Substitutions in a minibinder for an acid phosphatase

The target is an acid phosphatase from Ignavibacteria.

Target sequence: MKNLKNFFKQVFLTLNLYLLFSLLQISCSPALVNLDTAKDEVAKYYESGQYEEELTEIINDAKEKFSKVDITPNHAVVFDIDETALDNYSAIKRIGFGYDKKYWDEWLEKAEAPAIAKVKELYDFLLNKGFKIVFITGKTDYQYNSTIRNMKSAGYTKFDTIITRSKEEYKLKSAEYKANKRNELTRKGYTIIGCVGDQLTDCVGGNCGIIIKLPNYLYLVE

Starting binder: MKSLLDLTLEELREFKKEVLAQARAYAKAKGFDPDEEDELLRENERNVNFLMAIAYNREEREKR

Predicted structure:
């Protein structure tokens, strides 16, 4: 009796958990209605000019901070790529701000993401001042070639290196991966004077310099 | 039921942990490798990461 009751409780709880997961997918549920409202609010933020206004303020402040740096030849600024250098908004909106591996892989292979215009402006400013530029991305080594094509087509044509994530590094947390790569750069003689990224994980763990945190309402990495 | 839009970032972190733990337990009970790709699990994780981005940015604006 007791073991049979426990068995039914476990089956019932498991079925309820699958129903809970499914409620995030079903259009008529209160949870899904709230998710659709969130998607509409995010689209408004990105499409109304609010995102561009926030970026403009951040980038203007960044230019002023970097203009005060006494530049040396080994000074470098590190950039993230997705939602920092490159704008994937149209693809992310197209897949409903969710997950679609096939569509995402095809989007990346096309190498058609535009530059985020205000970030490109900061990149150009830093190059003209004499800073070295390095990109560190969570994109995988498998995606390296398409990433290079996209960076060049988006106008990011001058930089020291683009660092992608190896399969062995997948077990690391994002912040640890990013910090390890910045540390490797310092051992190669770079002084990292700034970090530009959309996630806090781009900007923690040392060797960051001036931190330029960009907004991202599409996803949070921790 | 509390709205998903009303959850704090810390509440969403706990929700994400619970969702992932229960999905892994279910996969193991069914004989699947919980580390293999599961489209429903990955979609639910991505949906929580989306809500976490909204909560994070709301809380950061409130600090200003």
């Amino acid at each position: 009796m007791k073991n049979l009751k426990n068995f039914f409780k476990q089956v019932f709880l498991t079925l309820n958990l699958y129903l809970l997961f499914s409620l995030l997918q079903i259009s008529c549920s209160p949870a899904l209605v709230n998710l659709d409202t969130a998607k509409d609010e995010v689209a408004k933020y990105y499409e109304s000019g609010q995102y561009e206004e926030e970026l403009t303020e951040i980038i203007n402040d960044a230019k002023e901070k970097f203009s005060k740096v006494d530049i040396t030849p080994n000074h470098a600024v590190v950039f993230d790529i997705d939602e920092t250098a490159l704008d994937n908004y149209s693809a992310i909106k197209r897949i409903g701000f969710g997950y679609d591996k096939k569509y995402w892989d095809e989007w990346l292979e096309k190498a058609e993401a535009p530059a985020i215009a205000k970030v490109k402006e900061l990149y150009d400013f830093l190059l003209n001042k004499g800073f070295k530029i390095v990109f560190i991305t969570g994109k995988t080594d498998y995606q390296y070639n398409s990433t290079i094509r996209n960076m060049k087509s988006a106008g990011y044509t001058k930089f020291d290196t683009i660092i992608t994530r190896s399969k062995e590094e997948y077990k690391l947390k994002s912040a640890e991966y990013k910090a390890n790569k910045r540390n490797e750069l310092t051992r190669k003689g770079y002084t990292i004077i700034g970090c530009v990224g959309d996630q806090l994980t781009d900007c923690v763990g040392g060797n960051c310099g001036i931190i330029i945190k960009l907004p991202n309402y599409l996803y949070l990495v921790e | 039921m509390k709205s998903l839009l009303d959850l704090t970032l810390e509440e969403l972190r706990e929700f994400k942990k619970e969702v992932l733990a229960q999905a892994r337990a279910y996969a193991k009970a069914k004989g699947f490798d919980p580390d293999e790709e599961d489209e429903l699990l990955r979609e639910n994780e991505r949906n929580v990461n989306f809500l976490m981005a909204i909560a994070y940015n709301r809380e950061e604006r409130e600090k200003r």

No experiment stands behind the structures or binding outcomes here; all are computed predictions.

Each mutant is built on the best binder so far, called the template. Could Leu5 to Arg with Ala53 to Gly boost its predicted affinity?

Prediction: No, it likely reduces binding sharply. Leu5, in the opening loop, rests on target Ala38, and Ala53, in helix 2, nestles against target Tyr217, Tyr219 and Leu220. The mutant has no reliable placement, and either the added charge or the flexible glycine could be responsible.

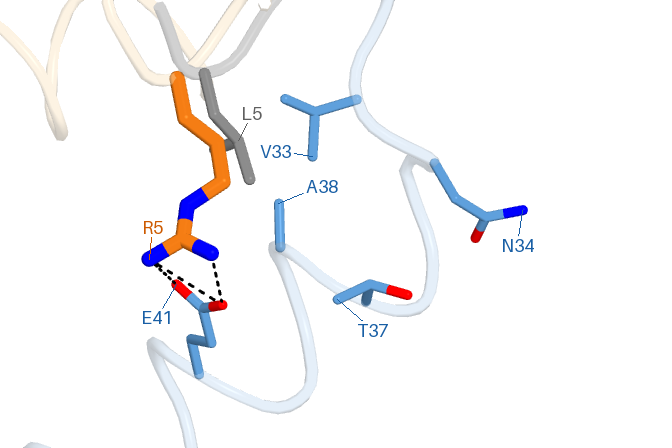
Leu5 to Arg near target Thr37, Ala38 and Glu41, with the old side chain gray, the new one orange and target residues blue. Each close-up shows one of several predicted models, with close polar atoms joined by dashes; the description keeps to bonds found in a majority of the models.

Is a mutant with Leu4 to Ala and Leu51 to Phe expected to keep, gain or lose binding?

Prediction: Likely to lose it. Phe51 in helix 2 meets target Leu35 more fully than leucine does, but the binder shifts and shortened loop residue 4 leaves target Ala31, only grazing Leu24 and Ile26.

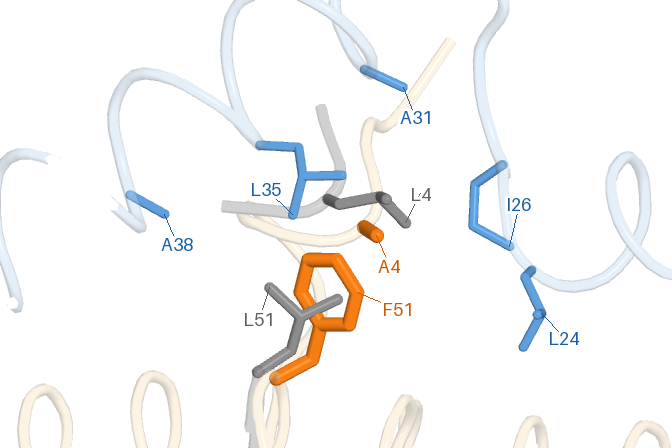
Leu4 to Ala and Leu51 to Phe, with target Leu24, Ile26, Ala31 and Leu35.

Would Leu9 to Gln hurt how the binder sticks in the model?

Prediction: Yes, it is predicted to hurt badly. Leu9 in helix 1 lies against target Leu220, while glutamine only brushes Leu220 and Glu222 as the binder moves. A polar amide probably suits this greasy spot poorly.

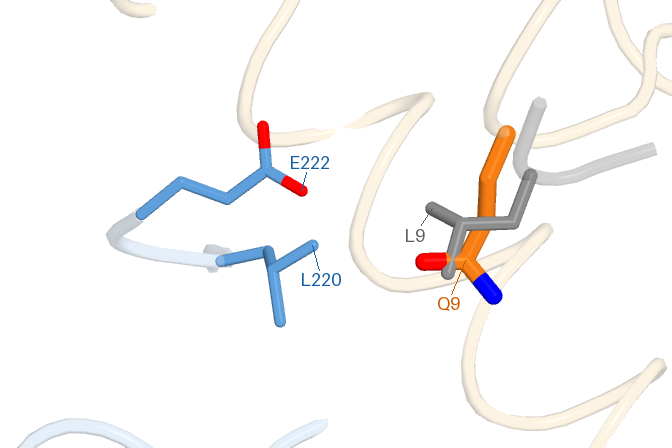
Leu9 to Gln beside target Leu220 and Glu222.

Could Arg13 to Lys with Asn44 to Asp strengthen modelled binding?

Prediction: No, it likely weakens it. Lys13 in helix 1 still touches target Glu222 but lacks arginine's salt bridge. The binder shifts, its Lys16 takes up that bridge, and the once unengaged position 44 hydrogen-bonds to target Asn16. These trades do not clearly explain the decline.

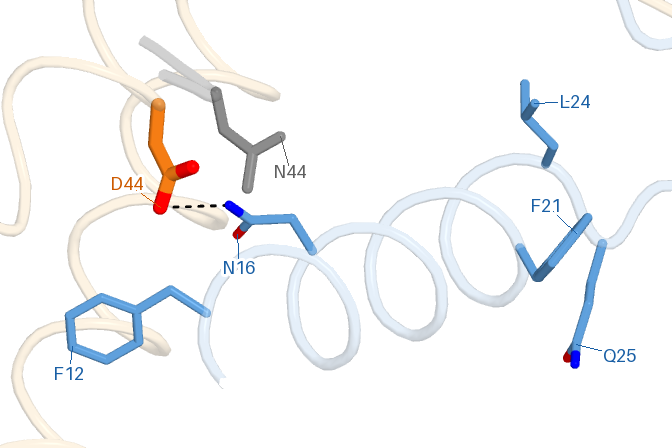
Asn44 to Asp near target Phe12, Asn16 and Phe21.

Should we expect Asn57 to Gln to keep, gain or lose binding?

Prediction: Likely to keep it. Despite a shift, the longer amide in helix 2 preserves the hydrogen bond to the target's Asn216 backbone and the contact with its Tyr217. The template stays unchanged.

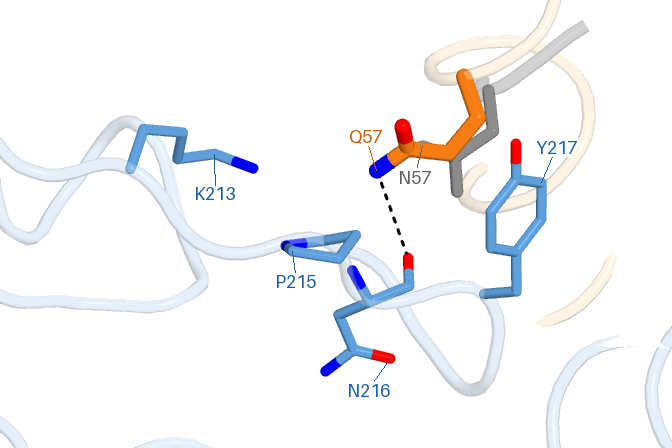
Asn57 to Gln beside target Asn216 and Tyr217.

Would Phe50 to Leu with Leu51 to Lys harm predicted binding?

Prediction: Yes, severely, leaving no dependable binding position. Phe50 in helix 2 fills a largely nonpolar pocket of target Leu35, Ala38, Lys39, Val42, Phe97 and Leu218. Leucine may fill it poorly, or Lys51 may bring an unwelcome charge near target Leu35.

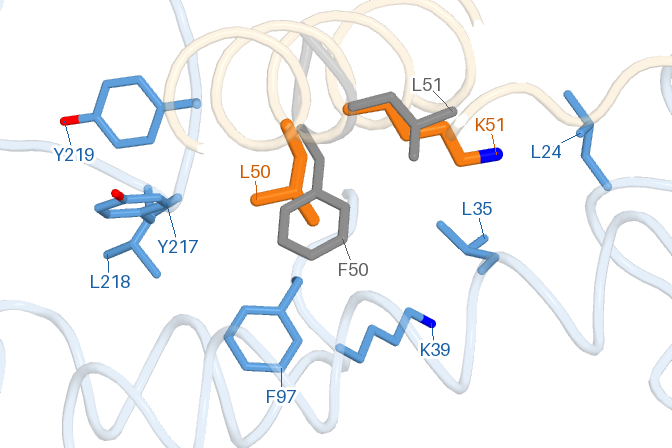
Phe50 to Leu and Leu51 to Lys, laid onto the earlier design's pose, with target Leu35, Phe97 and Leu218.

Could Asn47 to His with Arg61 to Lys raise predicted affinity?

Prediction: Yes, it likely boosts binding. Both helix 2 positions previously only skim the target. As the binder shifts, the His47 ring settles against target Leu13 and Gly98, Lys61 hydrogen-bonds to target Tyr217, and binder Phe15 reaches target Leu20. Either substitution may help, and both enter the template.

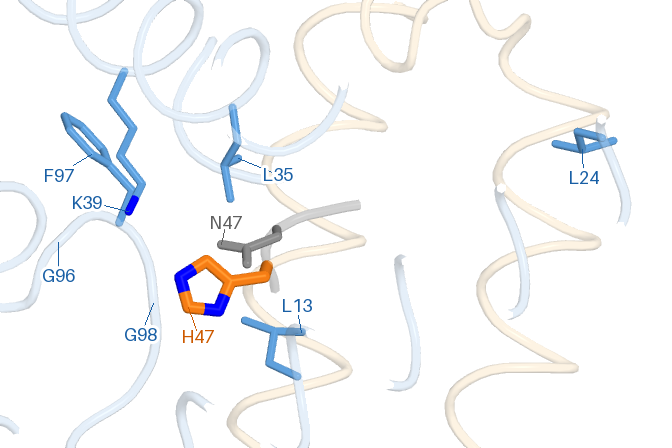
Asn47 to His near target Leu13, Gly96 and Gly98.

Is binding expected to hold, rise or fall with Leu9 to Met and Phe50 to Val?

Prediction: Likely to fall steeply, with no trustworthy placement. The substitutions disturb both the contact with target Leu220 and the pocket at target Phe97. Short, branched valine may leave that pocket underfilled, though Met9 could share the blame.

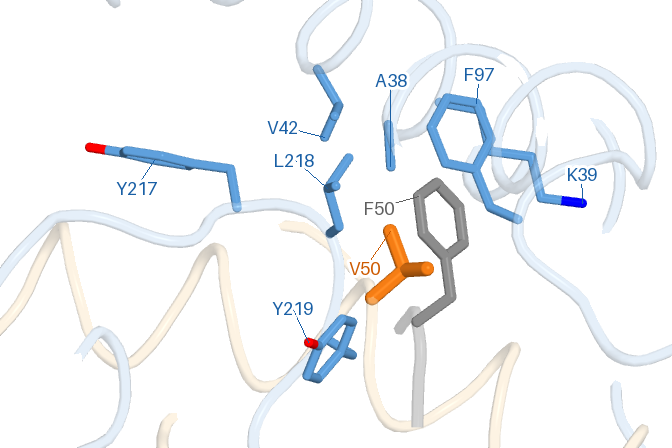
Phe50 to Val among target Ala38, Val42, Phe97 and Leu218.

Would Met1 to Tyr with Asn57 to Asp hurt the modelled grip?

Prediction: Yes, greatly, and the binder cannot be placed with confidence. Met1 merely grazes target Gln25, whereas Asn57 bonds to the target's Asn216 backbone. Aspartate cannot donate a hydrogen bond as an amide can, a plausible cause, but Tyr1 is not ruled out.

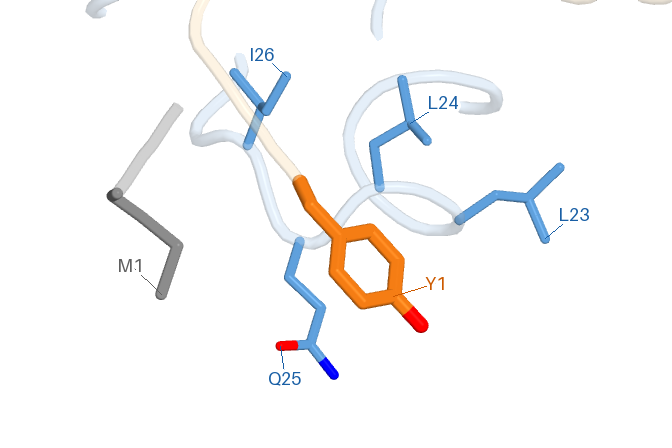
Met1 to Tyr, laid onto the earlier design's pose, near target Leu24 and Gln25.

Could Glu43 to Lys with Ile54 to Leu improve predicted binding?

Prediction: No, binding likely stays level. In helix 2, position 43 trades target Lys9 for Tyr99, and Leu54 keeps isoleucine's contact with target Val42. The shifted binder gains contacts with target Phe7 and Val11 but loses one with Leu20. Neither substitution is kept.

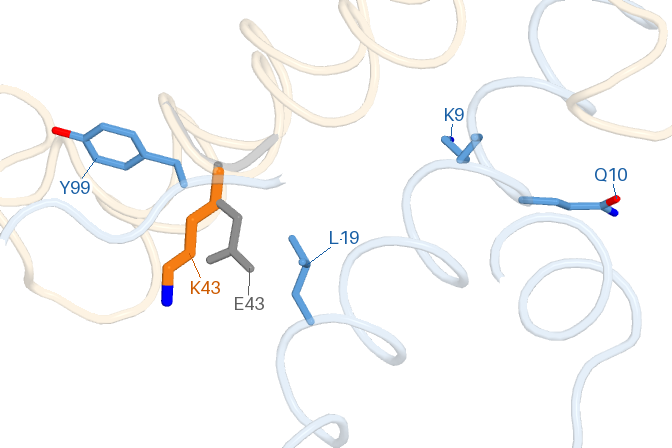
Glu43 to Lys near target Lys9 and Tyr99.

With Glu43 to Asp alone, is the binder expected to keep, gain or lose binding?

Prediction: Likely to gain it. Glutamate leans on target Lys9, whereas the shorter aspartate hydrogen-bonds to the target's Tyr99 backbone, probably securing helix 2 against that loop. Binder Glu39 also bonds to the target's Lys101 backbone, though it now sits near the like-charged target Asp100. Asp43 joins the template.

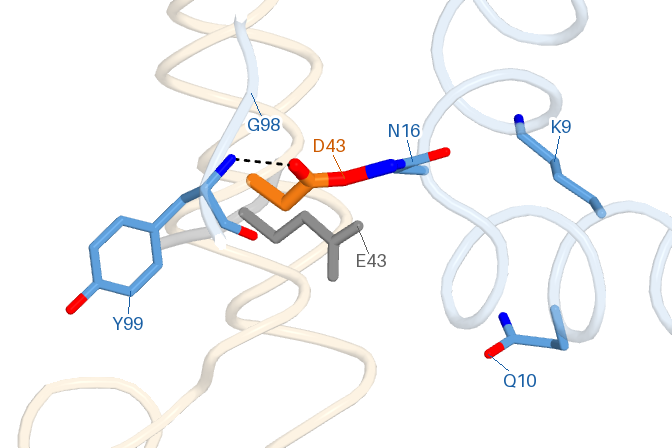
Glu43 to Asp near target Lys9, Gly98 and Tyr99.

Would Glu39 to Gln with Phe50 to Met hurt predicted binding?

Prediction: No, it should actually help. Neutral Gln39 removes the likely repulsion from target Asp100 and bonds to the backbones of both target Tyr99 and Lys101. Met50 keeps every pocket contact except target Leu35, perhaps because its long, flexible chain adapts better than leucine or valine. The binder shifts, and its opening loop adds contacts with target Asn34 and Thr37. The credit cannot be divided, and both substitutions are carried forward.

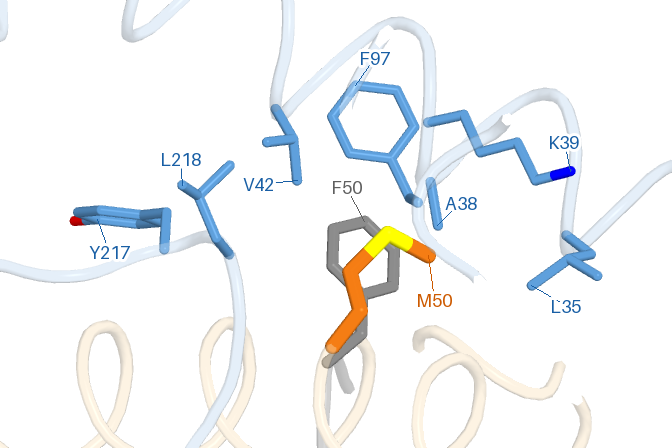
Phe50 to Met among target Ala38, Val42, Phe97 and Leu218.

Could Gln22 to Ser with Gln39 to Arg boost modelled affinity?

Prediction: No, it likely stays about level. Ser22 in helix 1 gives up target Asn16, and Arg39 still touches target Tyr99 but loses both backbone bonds. The contacts do not show why these losses cost so little. The template stands.

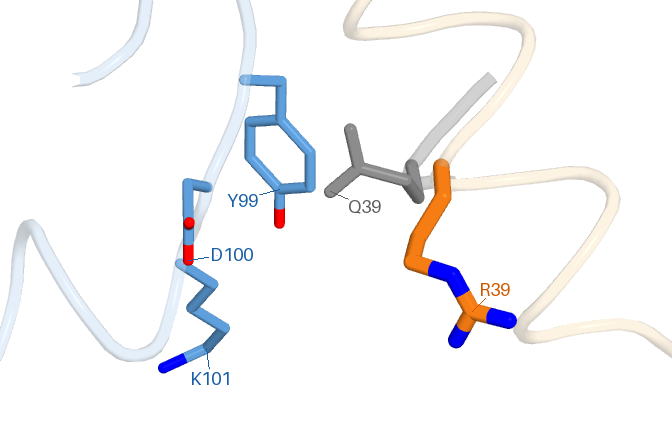
Gln39 to Arg beside target Tyr99, Asp100 and Lys101.

Is a mutant with Arg42 to Gln and Tyr56 to Val expected to keep, gain or lose binding?

Prediction: Likely to keep it. In helix 2, Gln42 still meets target Tyr99, while the smaller Val56 holds target Leu220 but loses Leu200. Binder Leu9 and Lys61 lose contacts too, perhaps offset by a salt bridge from binder Arg58 to target Glu41. The pair is not adopted.

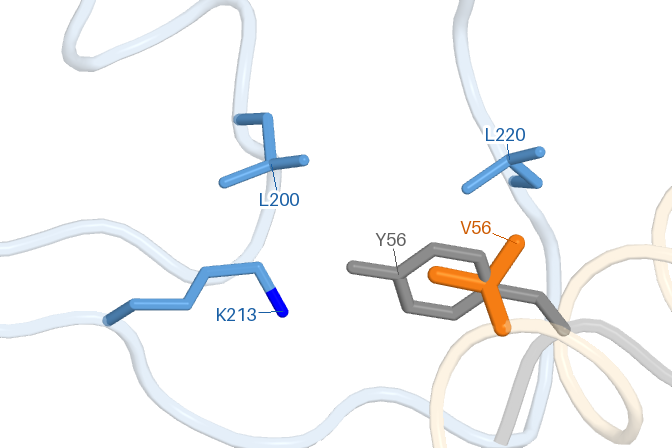
Tyr56 to Val near target Leu200 and Leu220.

Would Phe15 to Ile with Asn57 to His weaken the predicted hold?

Prediction: No, likely no real effect. Position 15 in helix 1 exchanges target Val11 and Leu15 for Phe8, another nonpolar partner. His57, able to donate a hydrogen bond, keeps the link to the target's Asn216 backbone and adds contact with its Pro215. The template is retained.

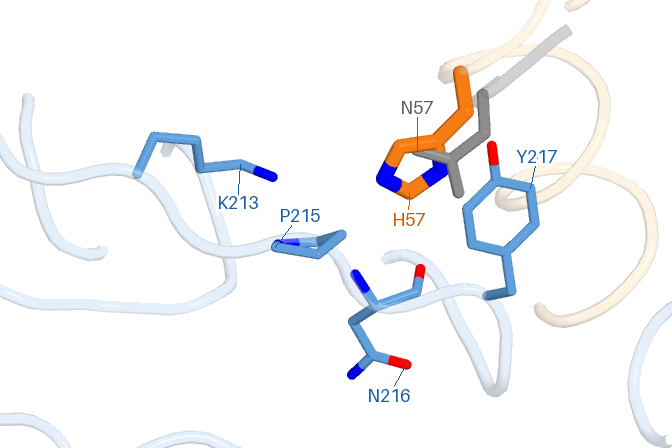
Asn57 to His beside target Pro215, Asn216 and Tyr217.

Could Gln39 to Glu with Arg42 to Ser increase predicted affinity?

Prediction: No, it likely reduces binding. Ser42 still touches target Tyr99, but Glu39 loses both backbone bonds and puts negative charge back beside target Asp100. Repulsion is a reasonable suspect, although the loss of arginine may contribute.

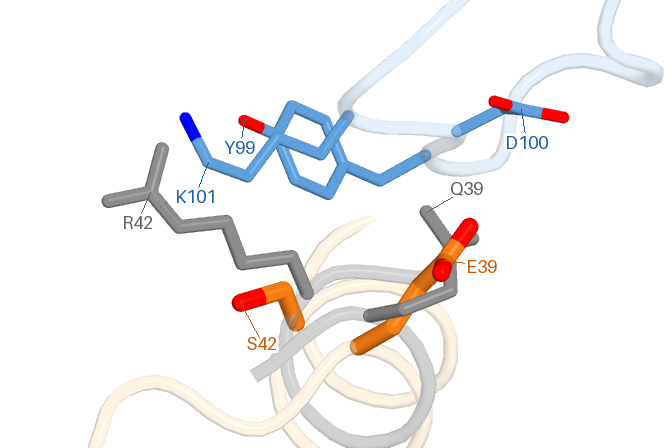
Gln39 to Glu and Arg42 to Ser beside target Tyr99, Asp100 and Lys101.

The best design carries Glu39 to Gln, Glu43 to Asp, Asn47 to His, Phe50 to Met and Arg61 to Lys. It is predicted to bind far better than the start, with a confidently modelled interface.

Final binder: MKSLLDLTLEELREFKKEVLAQARAYAKAKGFDPDEEDQLLRDNERHVNMLMAIAYNREEKEKR

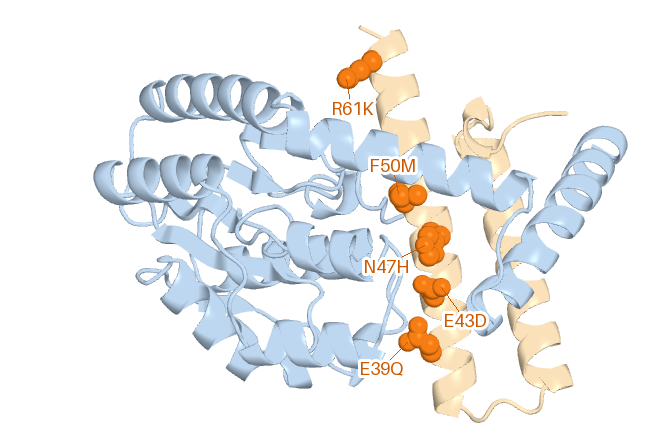
The whole final complex, with the target pale blue, the binder pale orange and side chains that differ from the start as orange spheres.

For this target, the predictions favor a nonpolar core: methionine or phenylalanine at binder position 50 in the Phe97 pocket, Leu9 against target Leu220, and Ala53 beside target Tyr217 and Tyr219. Around it they favor Asp43 and a neutral Gln39 bonding to the target's Tyr99 to Lys101 backbone, His47 near target Gly98, Lys61 at target Tyr217, and a hydrogen-bond donor at 57. They argue against glutamine at 9 and, less firmly because the substitutions came in pairs, against acids at 39 or 57, leucine or valine at 50, and replacing Leu4, Leu5, Arg13 or Ala53.